# Mutating an antibody Fv against a Collinsella immunity protein

The starting design is an antibody Fv directed at an Immunity protein 35 domain-containing protein from Collinsella.

Target: MLTLEEAIKPILEEEAVDGYGPVCAYEGKYHWFVGFGFDGKMAPGDTPYAIDKETGKIDFFPIPFFLRGESPSAIELEMEKAHEVKIQ

Starting design: VH: EVQLVESGGGLVQPGGSLRLSCAASGFTLKKYWIHWVRQAPGKGLEWVASIYSSAGSTSYADSVKGRFTISADTSKNTAYLQMNSLRAEDTAVYYCARQFGYSTSSGTYTILYYWGQGTLVTVSS VL: DIQMTQSPSSLSASVGDRVTITCRASQSVASIYVAWYQQKPGKAPKLLIYSNSILQSGVPSRFSGSRSGTDFTLTISSLQPEDFATYYCQQSGRYPPFTFGQGTKVELK

Predicted starting complex, target first:
């Protein structure tokens, strides 16, 4: 299982821009959910990345099933249950 | 079951202050963007301010910067809009809306599916 | 900022008419996505269409949306009595602020 720091490191290396970094994080059962932004601020509309704790694979939130009249995805349900973790 | 309920609107004199509330139920407010959108009588919709409280991230329209402050109390699952130095042009119905997060590899899209019923603010001498 | 210029500001139509409303974006960028809302007097806006052309669940198929360049169009193929309302477009892409068109009031002729 990757730690939070291990999970976000590839994103920070690819996006090596001043002030860009993690702003908030949640620990789910299978994913780290991490919001990124500039100078500690997420842009309005940004959603957290879902980073697989085992593989480091990055998923995006799908089209919300509520808008399509369906049940929430497993990732959406996991995010709602995920607990907030502090970013140092 | 997602619901948003605005309150705190009323009549206030120019230069006065008012605090609006947006009480959320059916979801954990701090995990979603909450937006304030206002509508002056007989006019269109204007975005005012947004908050993502888990990140402490806020944004404001230029027309309200320095006068309005958006905040949240996560223990009450409620967002707030503190409005100071009110002007006649701030007269409007104020809606809170929840963004429905929608992200693809090409970007993130702000879709305002959930709206409250609005609260009226009248700024008049 | 991307401004959305909506036209017409109002129109009069009869039940059964085809109605077309246009929003034009001030900039030509590939990632502009538009949502359309319907609003009736005294009520909050209601989402009709997102991502330019995708109908929200429960919205009748007489509503459709399209894009051509910087022009975004809402069409009602056969106007019904419940469709008399004000319609707004919204720039819903990546670039805040989330700008709305000025609105189009659809009235009974």

Binder residues are marked HC (heavy chain) or LC (light chain) and numbered sequentially along each chain; unmarked residues belong to the target. Every structure is predicted, and every outcome rests on a computed assessment of the interface rather than a measurement.

The heavy chain makes most of the contacts. CDR-H1 meets the helix at Met79 and Glu80, while HC Trp33 lies along the loop from Met42 to Asp46. CDR-H2 covers strand residues Val23, Cys24 and Tyr26. CDR-H3 and the light chain reach the loops around Pro44 and Leu67.

## Design 1: HC Ser57 to Thr, HC Ser59 to Thr, HC Phe100 to Met

With these mutations included, the binder is predicted to underperform the starting design, which remains the current lead. HC Thr57 loses the serine's hydrogen bond to the Met42 backbone, while HC Thr59 still touches Pro44. HC Met100 keeps Pro64 and Leu67 but lacks the ring's contact with Phe66. Either loss could contribute.

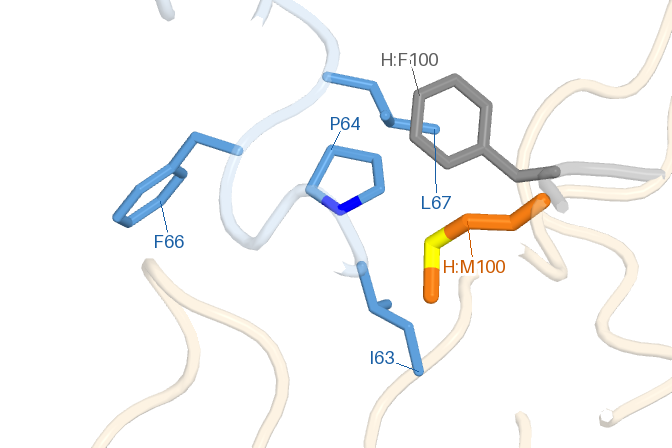
HC Phe100 to Met near Pro64, Phe66 and Leu67, with the old side chain gray, the new one orange and target residues blue. Here and below, any dashes link polar atoms that lie close in one sampled model; some don't hold up in repeat predictions, and the text doesn't count them.

## Design 2: HC Lys30 to Gly, HC Lys31 to Pro, HC Tyr52 to Phe

Our model estimates that this combination greatly diminishes binding. In the lead, HC Lys30 pairs with Glu84, HC Lys31 hydrogen-bonds to the backbones of Met79, Glu80 and Ala82, and HC Tyr52 bonds to Tyr26. The replacements remove all three polar groups, a plausible cause, although no reliable pose emerges.

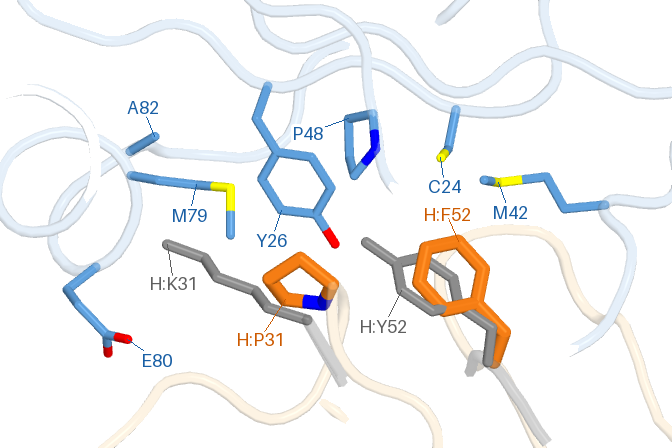
HC Lys31 to Pro and HC Tyr52 to Phe, with Tyr26, Met42, Met79 and Glu80.

## Design 3: HC Ala55 to Asn, HC Ile111 to Leu, HC Tyr114 to Val

Given these changes, the model expects much weaker binding. HC Ala55 originally nestles against Val23, Cys24 and Met42, HC Ile111 meets Leu67, and HC Tyr114 grazes Phe66. A larger, polar asparagine may suit the alanine's hydrophobic patch poorly, but the new pose is too uncertain to tell.

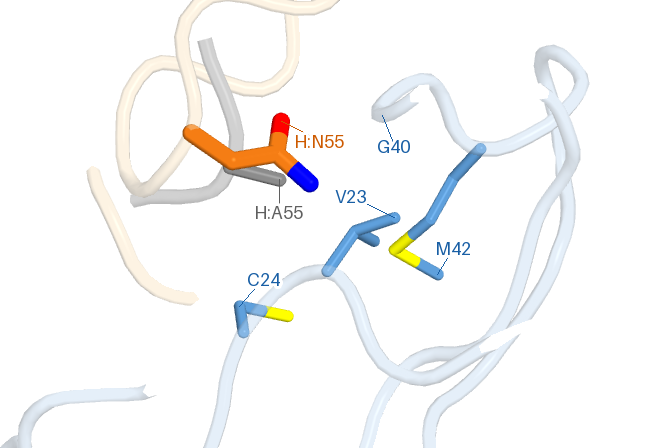
HC Ala55 to Asn beside Val23, Cys24 and Met42.

## Design 4: HC Gln99 to Glu, HC Thr108 to Ile, LC Phe98 to Tyr

Assuming the binder acquires these mutations, the complex is predicted to be more stable, making this the current lead. LC Tyr98 keeps the ring against Pro44 and adds a hydrogen bond to its backbone. HC Ile108 packs against Gly45 instead of Asp46, while HC Glu99 loses the bond to Gly45. The new contacts may outweigh that loss.

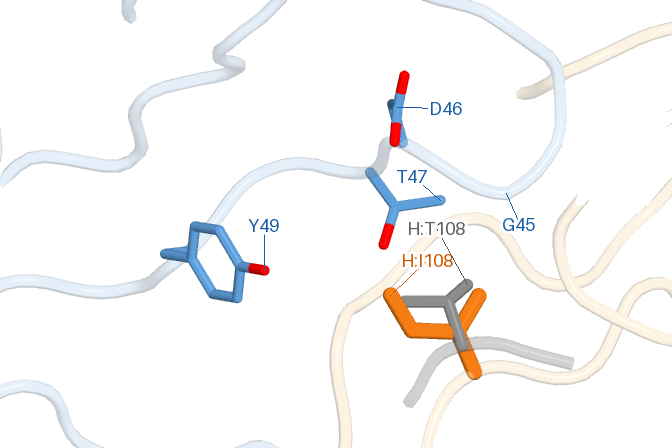
HC Thr108 to Ile near Gly45, Asp46 and Thr47.

## Design 5: HC Gly101 to Ile, HC Ser105 to Gly, LC Tyr98 to Phe

Assessed computationally, this binder falls far behind the lead. HC Ile101 packs against Gly45 and Thr47, but HC Tyr102 and HC Ser103 lose their backbone bonds to Thr47. HC Gly105 gives up Phe60 packing and a backbone bond with Phe61, and LC Phe98 leaves Pro44. CDR-H3 appears unseated.

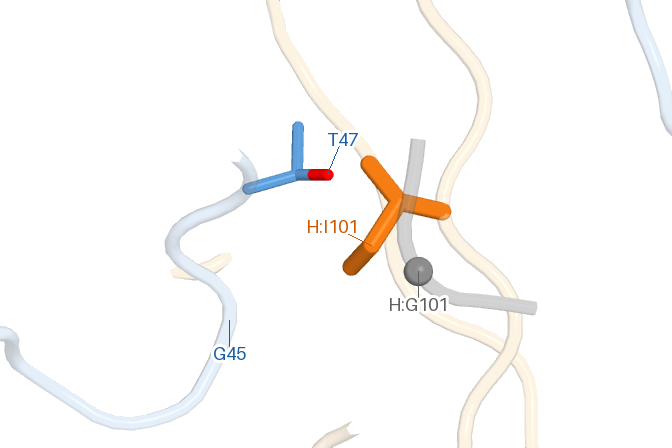
HC Gly101 to Ile near Gly45 and Thr47, with the old binder laid onto the new pose.

## Design 6: HC Gly101 to Ile, HC Ser105 to Gly, LC Ala30 to Val

The short prediction for this set: likely much worse binding. The same CDR-H3 contacts disappear even with LC Tyr98 retained, and neither residue at LC position 30 engages the target. This implicates the shared HC pair in this background, without separating its members.

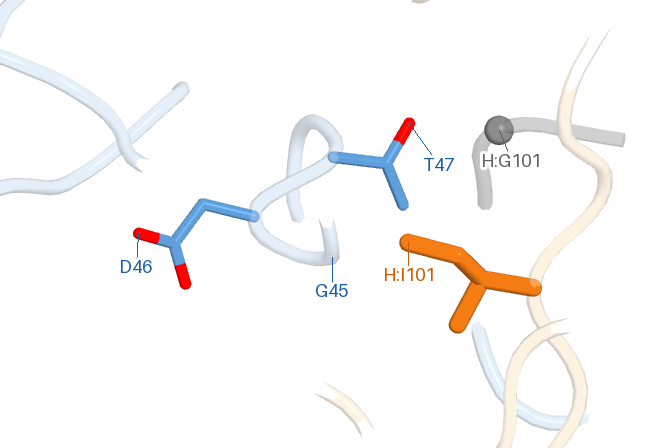
HC Gly101 to Ile near Gly45, Asp46 and Thr47, with the old binder overlaid on the new pose.

## Design 7: HC Lys30 to Arg, HC Tyr102 to Asn, LC Ser57 to Thr

As long as it carries these mutations, the binder is expected to trail the lead badly. Arginine could preserve the salt bridge to Glu84, and LC Ser57 only skims the target. Removing the HC Tyr102 ring from Phe61 is therefore a reasonable suspect, though there is no dependable pose to check.

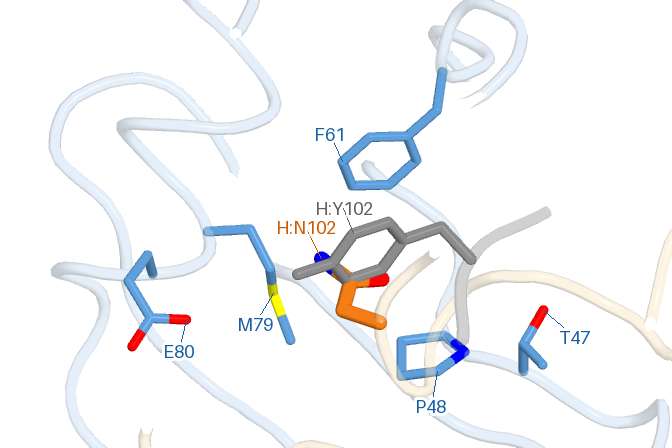
HC Tyr102 to Asn near Thr47 and Phe61, with the variant laid onto the earlier pose.

## Design 8: HC Glu99 to Gln, HC Gly101 to Ile, HC Ile108 to Thr

Our model estimates that these mutations boost binding, and the design becomes the current lead. Two are reversions: HC Gln99 recovers its bond to the Gly45 backbone, and HC Thr108 rests on Thr47.

HC Ile101 now packs against Phe61 and Glu76, where glycine offers no side chain. The backbone bonds to Thr47 vanish again, so they appear dispensable. Comparison with designs 5 and 6 suggests that neighboring residues decide where the isoleucine fits.

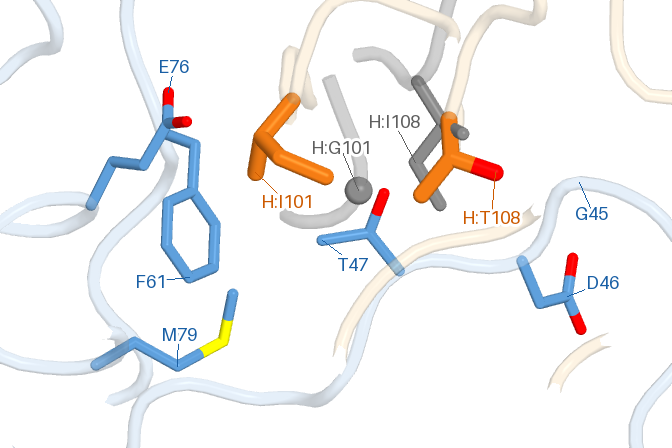
HC Gly101 to Ile and HC Ile108 to Thr near Thr47, Phe61 and Glu76, with the old binder laid onto the new pose.

## Design 9: HC Tyr102 to Gly, HC Ser103 to Ala, HC Ser105 to Asp

Given this trio, the model expects sharply diminished binding. In the lead, HC Tyr102 covers Pro62 and Ile63, HC Ser103 hydrogen-bonds to the Phe61 backbone, and HC Ser105 meets Phe60. Their replacements only brush this stretch, suggesting that ring packing and hydrogen bonding together secure the loop.

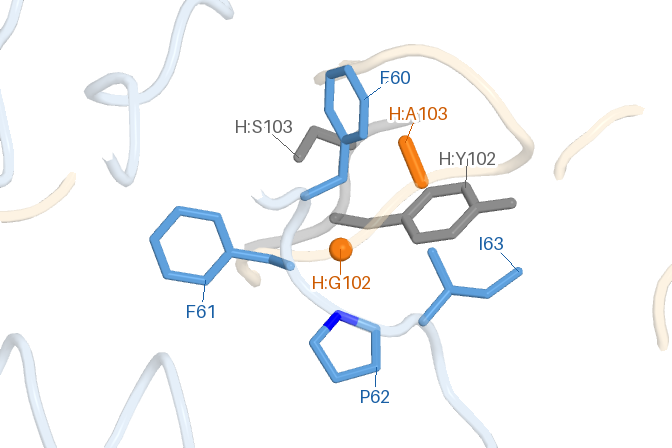
HC Tyr102 to Gly and HC Ser103 to Ala alongside Phe60 through Ile63.

## Design 10: HC Tyr52 to Thr, LC Ser57 to Ala, LC Arg94 to Tyr

Assuming these substitutions are made, the modeled complex is far less stable. Both LC positions have little target contact in the lead, whereas HC Tyr52 touches Cys24 and Met42 and bonds to Tyr26. Threonine is probably too short to do likewise, though the model cannot place this binder with confidence.

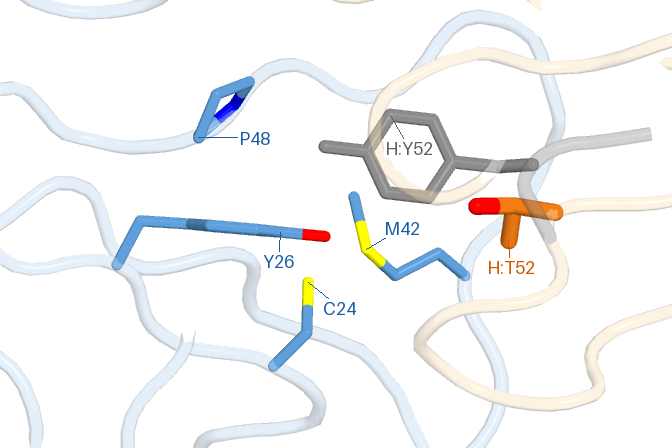
HC Tyr52 to Thr among Cys24, Tyr26 and Met42.

## Design 11: HC Thr28 to Ile, HC Lys31 to Tyr, HC Tyr113 to Leu

Assessed by the model, this design greatly underperforms the lead. HC Ile28 replaces hydrogen bonds to Glu80 with packing, and HC Tyr31 retains the backbone bond to Ala82 but loses those to Met79 and Glu80. HC Leu113 leaves Glu70, and the Glu84 salt bridge breaks. Bulk seems a poor substitute for polar contacts at this helix.

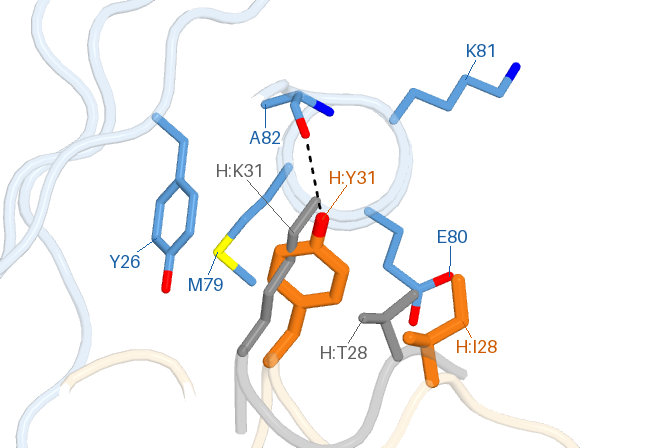
HC Lys31 to Tyr and HC Thr28 to Ile near Tyr26, Met79, Glu80 and Ala82.

## Design 12: HC Lys31 to Pro, HC Tyr52 to Phe, LC Gln56 to Tyr

In short, the prediction here is much weaker binding. HC Pro31 touches Met79 but cannot donate lysine's hydrogen bonds. HC Phe52 keeps its packing but lacks the hydroxyl that bonds to Tyr26. LC Tyr56 gains contact with Phe66, apparently too little to compensate.

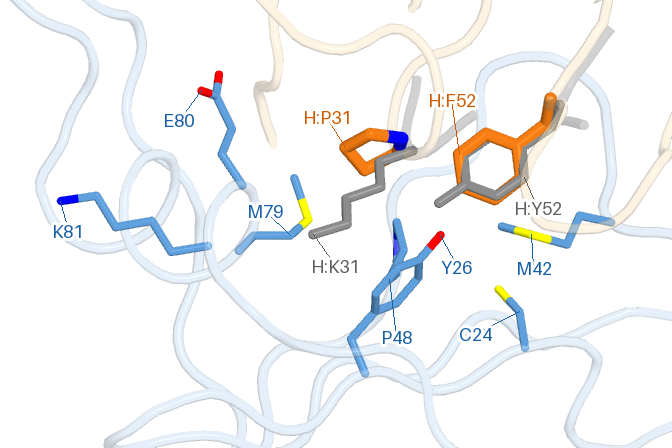
HC Tyr52 to Phe and HC Lys31 to Pro, with Cys24, Tyr26, Met42 and Met79.

## Design 13: HC Phe100 to Trp, HC Ser105 to Gly, LC Tyr98 to Lys

With these mutations included, the binder is predicted to outbind the current lead and replaces it. HC Trp100 spans Ile63 and Pro64, where phenylalanine covers only Ile63. LC Lys98 loses ring packing but preserves the bond to the Pro44 backbone. HC Gly105 loosens contact with Phe60, perhaps tolerably because the serine no longer bonds to Phe61 in this background. The larger ring may explain the gain, but its effect is not isolated.

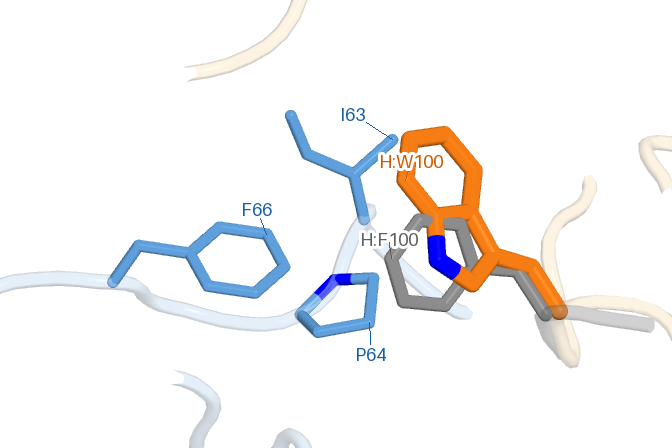
HC Phe100 to Trp beside Ile63, Pro64 and Phe66.

## Design 14: HC Phe27 to Ser, HC Trp100 to Arg, LC Ser57 to Leu

Our model estimates that this set diminishes binding. HC Arg100 trades Ile63 packing for a Glu76 salt bridge and a bond to the Ser71 backbone. HC Ser27 bonds to Glu80, and LC Leu57 reaches Arg68. However, HC Thr28 and HC Tyr32 lose their bonds to Glu80 and Glu76, respectively, so the new polar contacts may merely displace existing ones.

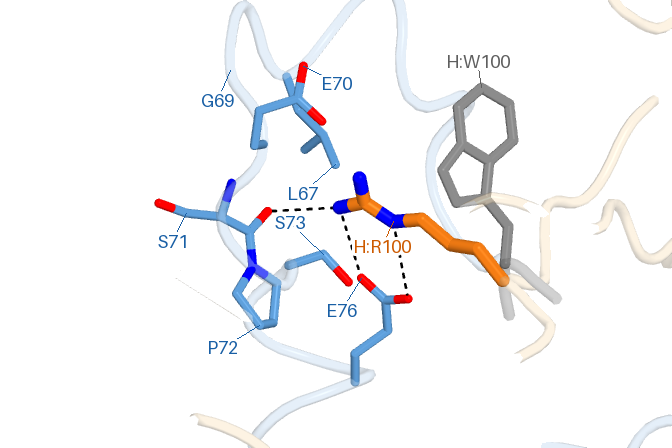
HC Trp100 to Arg near Leu67, Ser71 and Glu76.

## Design 15: HC Thr28 to Arg, HC Trp33 to Tyr, HC His35 to Leu

Given these replacements, the model expects far poorer binding. In the lead, HC Trp33 covers Met42 through Gly45 and bonds to the Asp46 backbone, HC Thr28 bonds to Glu80, and HC His35 grazes Gly45. Tyrosine may not reproduce the broad indole's fit, but without a trustworthy pose the cause remains open.

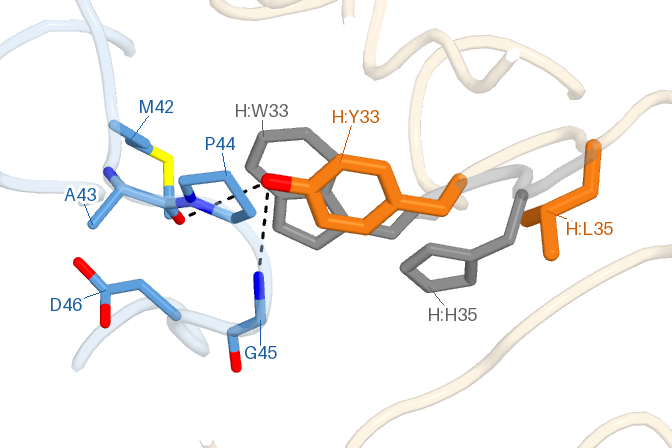
HC Trp33 to Tyr and HC His35 to Leu beside Met42 through Asp46.

## The final design and what this target wants

Design 13 is the best overall, with a confidently modeled interface and far better predicted binding than the start. It carries HC Phe100 to Trp, HC Gly101 to Ile, HC Ser105 to Gly and LC Phe98 to Lys.

Final design: VH: EVQLVESGGGLVQPGGSLRLSCAASGFTLKKYWIHWVRQAPGKGLEWVASIYSSAGSTSYADSVKGRFTISADTSKNTAYLQMNSLRAEDTAVYYCARQWIYSTGSGTYTILYYWGQGTLVTVSS VL: DIQMTQSPSSLSASVGDRVTITCRASQSVASIYVAWYQQKPGKAPKLLIYSNSILQSGVPSRFSGSRSGTDFTLTISSLQPEDFATYYCQQSGRYPPKTFGQGTKVELK

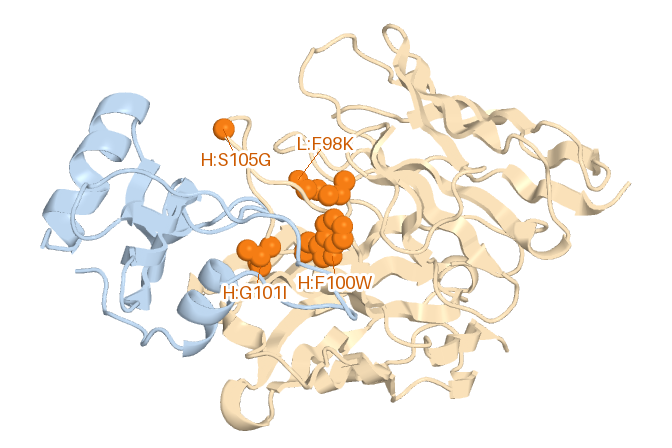
The final complex, with the target pale blue, the binder pale orange and side chains that differ from the start as orange spheres.

Because the mutations come in groups, preferences at single positions are inferences. Around the target helix, the predictions favor hydrogen-bond donors and positive charge: HC Thr28 and HC Tyr32 for Glu80, HC Lys30 for Glu84, and HC Lys31 for the backbone. At the strand, they favor a hydroxyl-bearing ring at HC 52 and a small side chain at HC 55. The Pro44 loop suits HC Trp33, with donors to its backbone at HC 99 and LC 98.

Along Phe61 to Pro64, the predictions favor aromatic rings at HC 100 and HC 102, hydrogen bonding from HC Ser103, and isoleucine at HC 101 when accompanied by HC Gln99 and HC Thr108. They disfavor stripping donors from CDR-H1, shrinking the interface's HC aromatics, and adding contacts at the expense of established hydrogen bonds to the helix.